Variants of a minibinder against a Halomicrobium DUF7344 domain-containing protein

The binder covered a mostly helical surface, rich in arginine and histidine, on a DUF7344 domain-containing protein from Halomicrobium. All structures and effects on binding described here were computed, and none was measured.

Target sequence: MTEHGSLPTDASDDKPDHVLRLLASETRRATLRELRSEPSRSLDALADAVADSGDVSVESTERLSRRLHHCHLPRLETAGVCRYDPDKSRVDYVGDETVEAVLSLLEE

Starting 77-residue minibinder: NPPPIPIESFGRLEDKDGNVRYVQLDGRQVSPDTVTVTAIIDGKTVELGTIELKDLVDTTFTYKDKKIIIFDYERLN

Folding the sequences together gives this model.
């Protein structure tokens, strides 16, 4: 489907801002990097990996797990990037083309 | 003065029966030392209040018959 001389573009489109807000958190960026490396893991294993990465400053892995459970994983799931089952304590990476592209740019 | 760095609050919602649920919380700094906290409750964005950052942890906000208890926050970068 080709537009004749113009593209349907809206400068007020919220998707780039939504993705930028999602990736504004150092914790969420580190979480995504770990999930890309090991796409299925428990919450505790994910928290350990993020803490060991050295990319985030945390007081304890337990506190990081609470932040992941109560905020970061729900936000990532709402954005369609992962699935989080709190009852089974499992995180499964799904990925999103726009999120992956923006994350790669921030890493350059 | 650089612009305030956004924050995210971590908390839980307790309904009138004491049941605990996830609640998405955000912070919008209105000055270097104060933040307006918002929540998404039942699909609506609700402004809970404005408070000093030093007082945020362990604050309880009330919305209708629900309590929103803040236990942590994190600065975005």
């Amino acid at each position: 489907m080709t537009e004749h001389g113009s593209l349907p573009t809206d400068a007020s489109d919220d998707k780039p801002d939504h993705v930028l807000r999602l990736l504004a958190s150092e914790t969420r960026r580190a979480t995504l990097r770990e999930l890309r490396s090991e796409p299925s893991r428990s919450l505790d294993a994910l928290a350990d990996a993020v803490a060991d990465s050295g990319d985030v400053s945390v007081e304890s892995t337990e506190r990081l797990s609470r932040r992941l459970h109560h905020c970061h994983l729900p936000r990532l799931e709402t954005a369609g990037v992962c699935r989080y089952d709190p009852d089974k304590s499992r995180v499964d990476y799904v990925g999103d083309e726009t999120v992956e592209a923006v994350l790669s740019l921030l890493e350059e | 003065n650089p612009p305030p760095i956004p924050i995210e609050s971590f908390g839980r919602l307790e309904d009138k029966d004491g049941n605990v649920r996830y609640v998405q919380l955000d912070g919008r700094q209105v000055s270097p030392d104060t933040v307006t906290v918002t929540a998404i409750i039942d699909g609506k964005t609700v402004e809970l209040g404005t408070i000093e950052l030093k007082d945020l942890v362990d604050t309880t906000f009330t919305y209708k018959d629900k309590k929103i208890i803040i236990f942590d926050y994190e600065r975005l970068n």

The site comprised two stretches of the target, Ala24 to Arg29 and Arg63 to Thr78. Each variant carried one binder mutation and was compared with the baseline, the best design up to that point.

Asn77Leu changed the binder's last residue, which hydrogen-bonded to target Glu26 and, backbone to backbone, to Ala24. Introducing it decreased the predicted affinity. The variant could not be placed reliably on the target, perhaps because a leucine side chain offers this polar edge no hydrogen bonds.

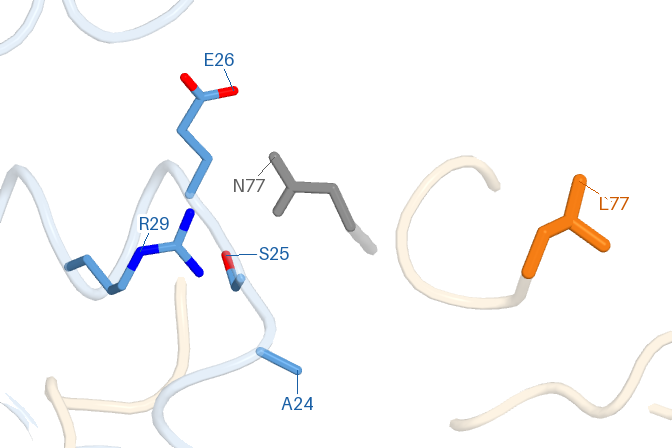
Asn77Leu laid onto the baseline pose, with the old side chain gray, the new one orange and target Ala24, Ser25, Glu26 and Arg29 blue. These views use one predicted model apiece and draw its polar contacts as dashes; only those that persist from model to model count as bonds in the text.

Asp55Glu lengthened an acidic loop residue that had no consistent contact with the target. The computed verdict was neutral for binding. Glutamate found no partner either, which probably explained the indifference.

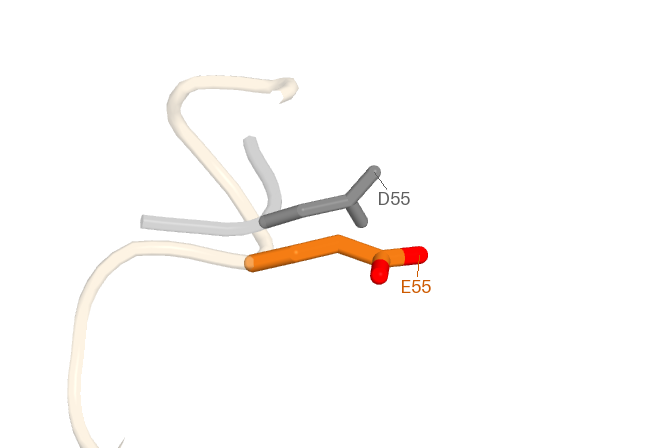
Asp55Glu, with no target residue close enough to draw.

Asp72Tyr replaced a residue in the binder's seventh strand that formed salt bridges with target Arg63 and Arg67. Modeled binding deteriorated against the baseline. No dependable pose emerged, and a bulky, uncharged ring was presumably a poor partner for these arginines.

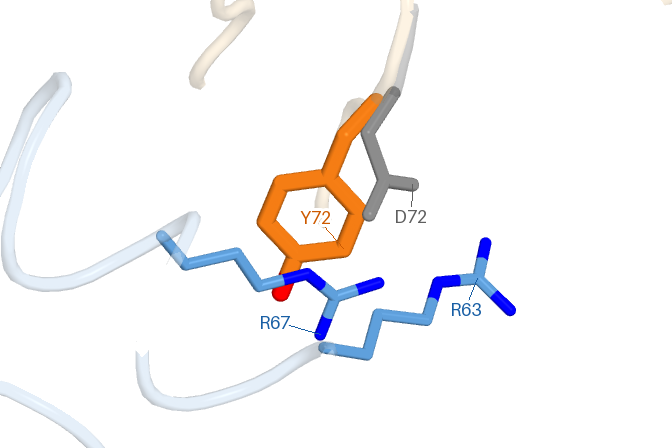
Asp72Tyr laid onto the baseline pose, beside target Arg63 and Arg67.

Glu74Asp shortened a residue in the same strand that hydrogen-bonded to target Thr27 and His72 and formed a salt bridge with Arg67. This variant was predicted to bind worse. Its placement was uncertain, but with the charge preserved, lost reach was the likely cause.

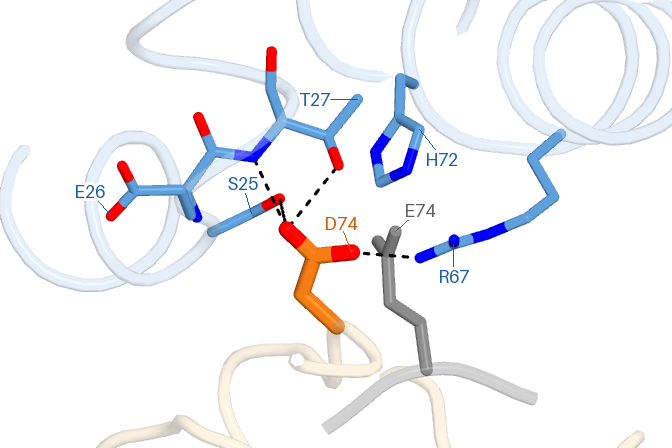
Glu74Asp near target Thr27, Arg67 and His72.

Asp72Glu added a methylene to the acid paired with target Arg63 and Arg67. The prediction was a loss. The complex had no well-defined arrangement, suggesting that negative charge alone was insufficient and that the carboxylate's position mattered.

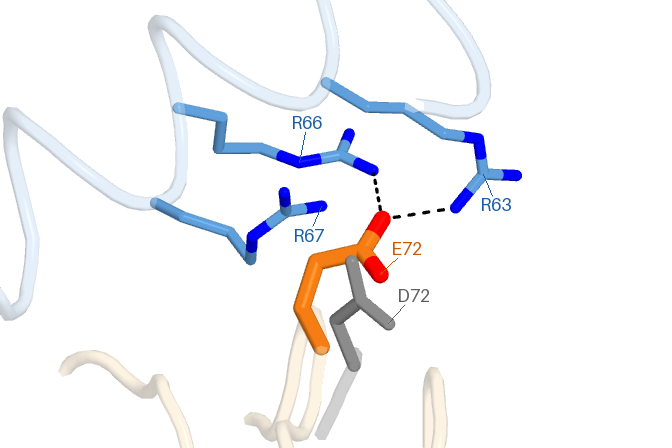
Asp72Glu beside target Arg63, Arg66 and Arg67.

Leu76Ile moved the branch point of a loop side chain resting against target Ala24 and Ser25. The binder was expected to bind just as tightly. Isoleucine covered the same residues and apparently served equally well, although binder Asn77 lost its backbone hydrogen bond to target Ala24.

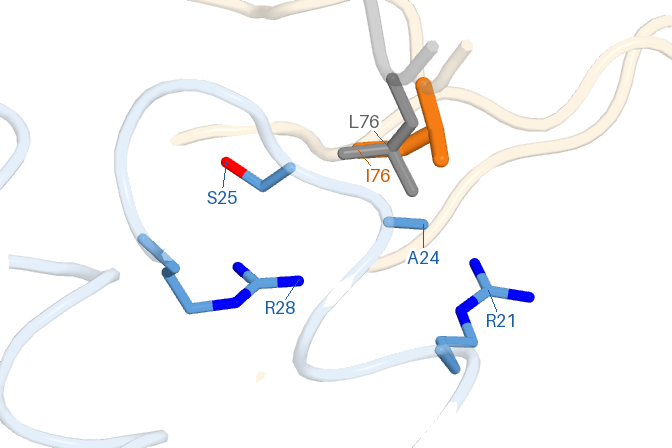
Leu76Ile with target Arg21, Ala24, Ser25 and Arg28.

Asn77Glu put an acid in place of the terminal residue that hydrogen-bonded to target Ala24 and Glu26. It left the predicted affinity about unchanged. Glutamate formed a salt bridge with target Arg29 but lay against the like-charged Glu26, so the new attraction may have offset the repulsion and lost hydrogen bonds.

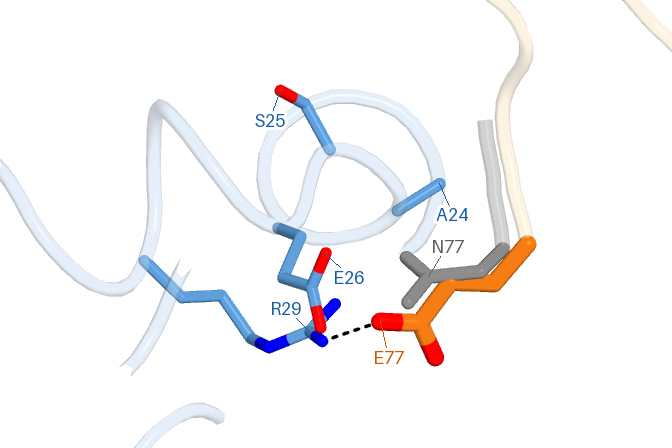
Asn77Glu among target Ala24, Ser25, Glu26 and Arg29.

Tyr22Phe removed the hydroxyl from a loop residue lying against target His70 and Pro74. The modeled effect on binding was neutral. The ring kept its contact with Pro74 and lost that with His70, implying that the hydroxyl contributed little.

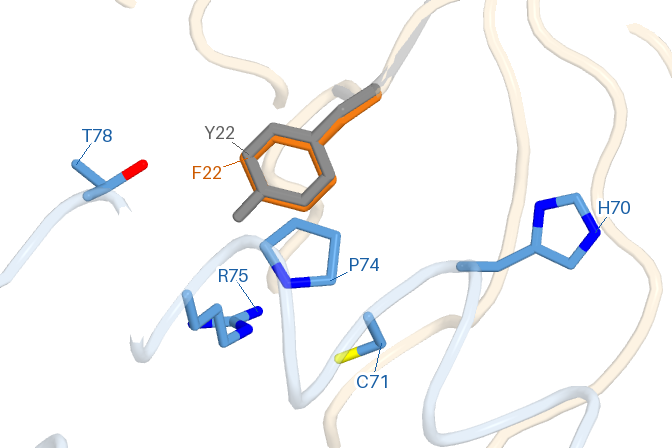
Tyr22Phe, with the baseline laid onto the new pose, near target His70, Pro74 and Arg75.

Glu74Asn substituted a shorter, neutral amide for the acid that engaged target Thr27, Arg67 and His72. Predicted binding fell below the baseline. The pose was unresolved, and asparagine plausibly lacked both the reach and the charge for those interactions.

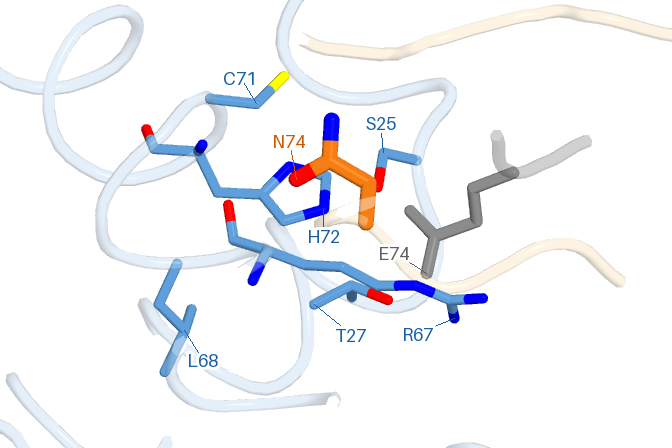
Glu74Asn laid onto the baseline pose, near target Thr27, Arg67 and His72.

Phe10Leu replaced a ring in the binder's first strand that sat against target Arg67, Cys71 and His72. This variant bound worse in the model. It gave no trustworthy pose from which to read a cause, though leucine's branched shape may have fitted poorly.

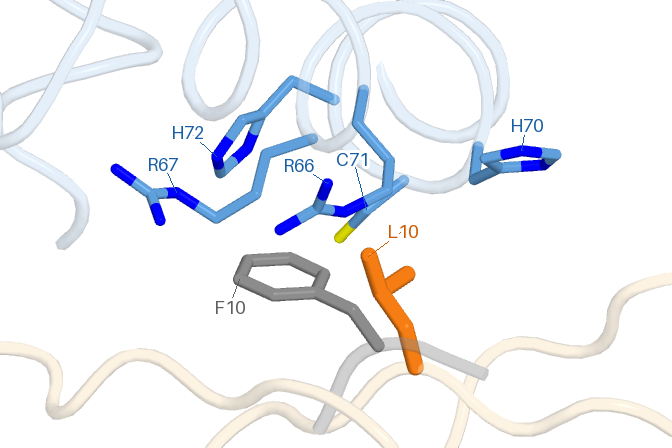
Phe10Leu beside target Arg67, Cys71 and His72.

Asp72Asn neutralized the partner of target Arg63 and Arg67 while keeping its size. The computed result was a loss. No reliable binding geometry was found. Taken with the tyrosine and glutamate variants, this suggested that the position needed both aspartate's charge and its length.

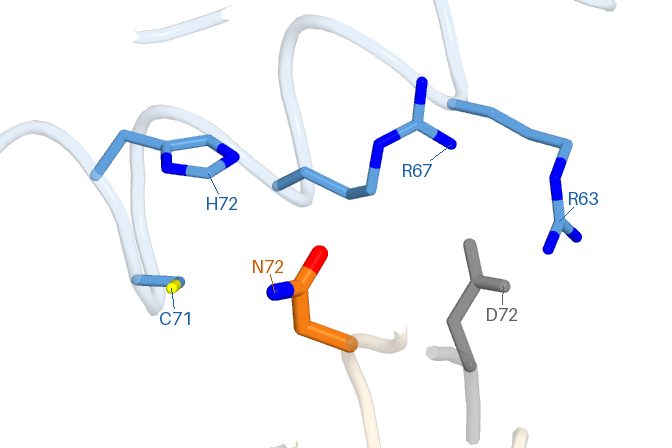
Asp72Asn with target Arg63, Arg67, Cys71 and His72.

Glu74Arg reversed the charge of the residue linking target Thr27, Arg67 and His72. The binder was expected to bind less tightly. Its position on the target remained doubtful, and repulsion from target Arg67 was a likely contributor.

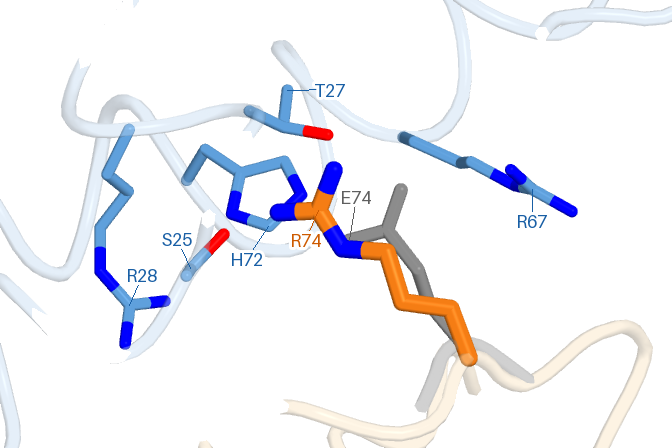
Glu74Arg laid onto the baseline pose, near target Thr27, Arg28, Arg67 and His72.

Asn1Pro altered the binder's first residue, which made no lasting contact with the target. Introducing it left the computed affinity much the same. Proline did not engage the target either, and the starting design remained the baseline.

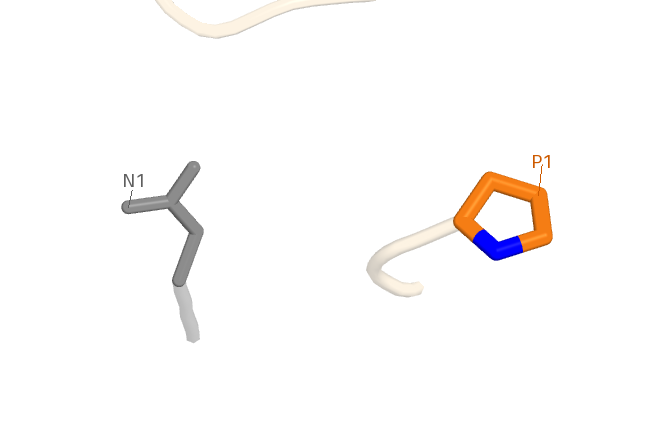
Asn1Pro, with the baseline laid onto the new pose and no target residue near enough to draw.

Arg12Tyr placed an aromatic ring at a first-strand position where arginine had no regular target partner. The mutation was predicted to be strongly stabilizing for binding, and the variant became the baseline. Tyr12 lay against target His70, and binder Phe71 gained contact with target Arg67. Meanwhile, binder Tyr22 left His70, and target Arg75 lost its packing with binder Glu8 and its hydrogen bond to the backbone of binder Leu25. The gain probably came from the new ring contact, perhaps helped by removing a positive charge near an arginine-rich surface.

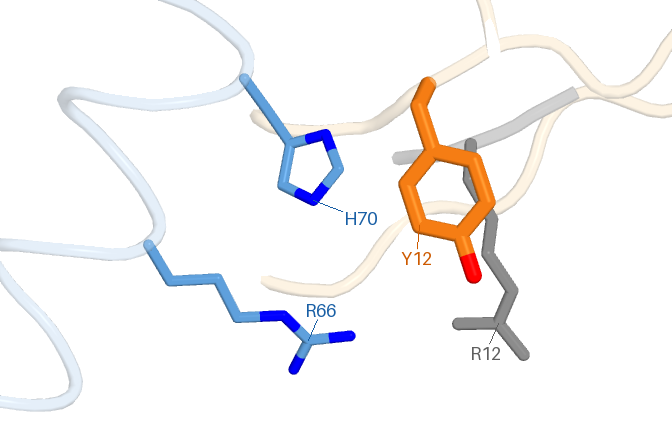
Arg12Tyr beside target Arg66 and His70.

Gly11Tyr added a large side chain at the neighboring position, where glycine only grazed target His70 and Cys71. Modeled binding deteriorated sharply, and the mutation was dropped. Tyr11 made no stable target contact, and the binder shifted. Its Tyr22 moved from target Pro74 to His70, its Phe71 lost target Arg67, and its Glu74 gained packing against Arg67 and a hydrogen bond to target His72. The baseline arrangement seemed to have no room for a ring here.

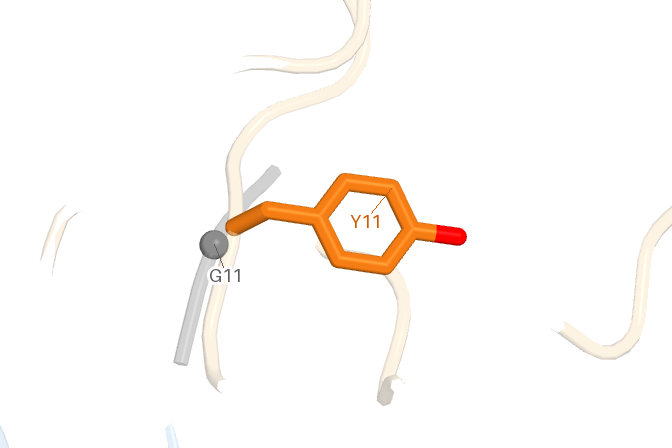
Gly11Tyr, with the baseline laid onto the new pose and no target residue close enough to show.

Phe10Ala, made with Tyr12 in place, cut back the side chain that had contacted target Arg67, Cys71 and His72. This variant was predicted to bind better and became the baseline. Alanine touched only Arg67, while binder Glu74 gained packing against that arginine and a hydrogen bond to target His72 relative to the previous baseline. A methyl group may have left Glu74 room that larger side chains did not. However, leucine had been tried without Tyr12, so the two replacements were not directly comparable.

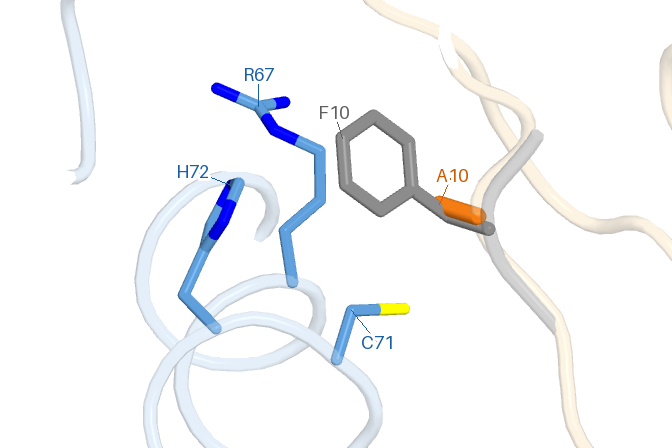
Phe10Ala with target Arg67, Cys71 and His72.

Ser9Pro changed a first-strand residue with no persistent target contact. The prediction was a gain, and the mutation was kept. Proline also stayed clear of the target, so contacts did not explain the result. Its ring may have restrained the backbone in a favorable shape.

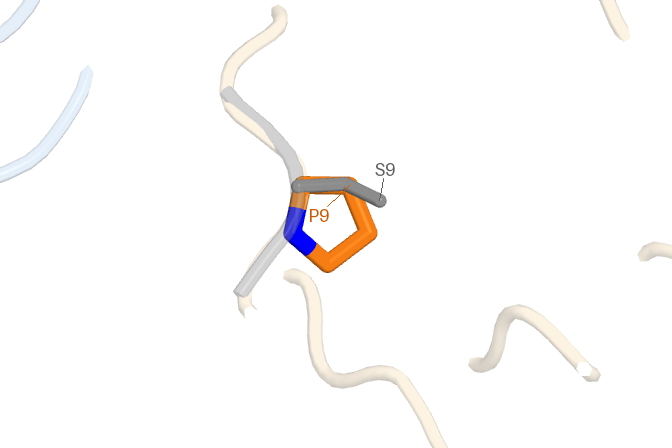
Ser9Pro, with no target residue near enough to show.

The best design combined Ser9Pro, Phe10Ala and Arg12Tyr. Its interface was modeled with confidence, and it was predicted to bind far better than the start.

Final sequence: NPPPIPIEPAGYLEDKDGNVRYVQLDGRQVSPDTVTVTAIIDGKTVELGTIELKDLVDTTFTYKDKKIIIFDYERLN

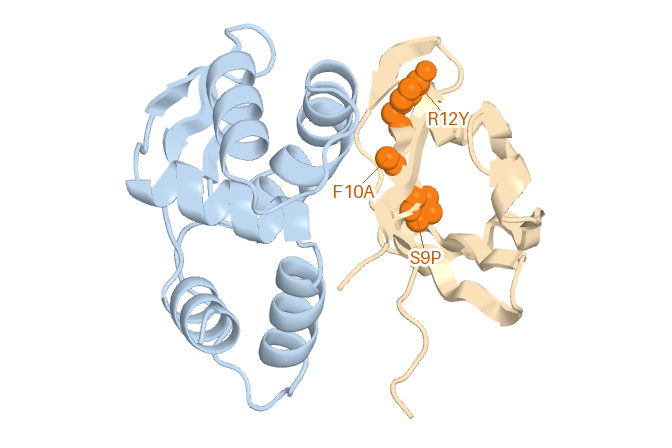
The final complex, with the target pale blue, the binder pale orange and the side chains changed by Ser9Pro, Phe10Ala and Arg12Tyr as orange spheres.

Against this target, the predictions favored precisely placed acids facing the arginines. Binder Asp72 paired with target Arg63 and Arg67, and binder Glu74 engaged target Thr27, Arg67 and His72. Every replacement tried at either position fared worse, even the other acid. Binder Glu8 formed salt bridges with target Arg28 and Arg75, and binder Asp26 with Arg75, although neither acid was varied.

The predictions also favored aromatic packing around target His70, supplied by binder Tyr12 alongside the untested Phe71. Nearby in the binder, they preferred proline at position 9, a small alanine at 10 when Tyr12 was present, and glycine over tyrosine at 11. Position 22 accepted tyrosine or phenylalanine, 76 leucine or isoleucine, and 77 asparagine or glutamate. The changes to avoid, as modeled, were a different length or charge at 72 or 74, a bulky ring at 11, and leucine at 10 or 77.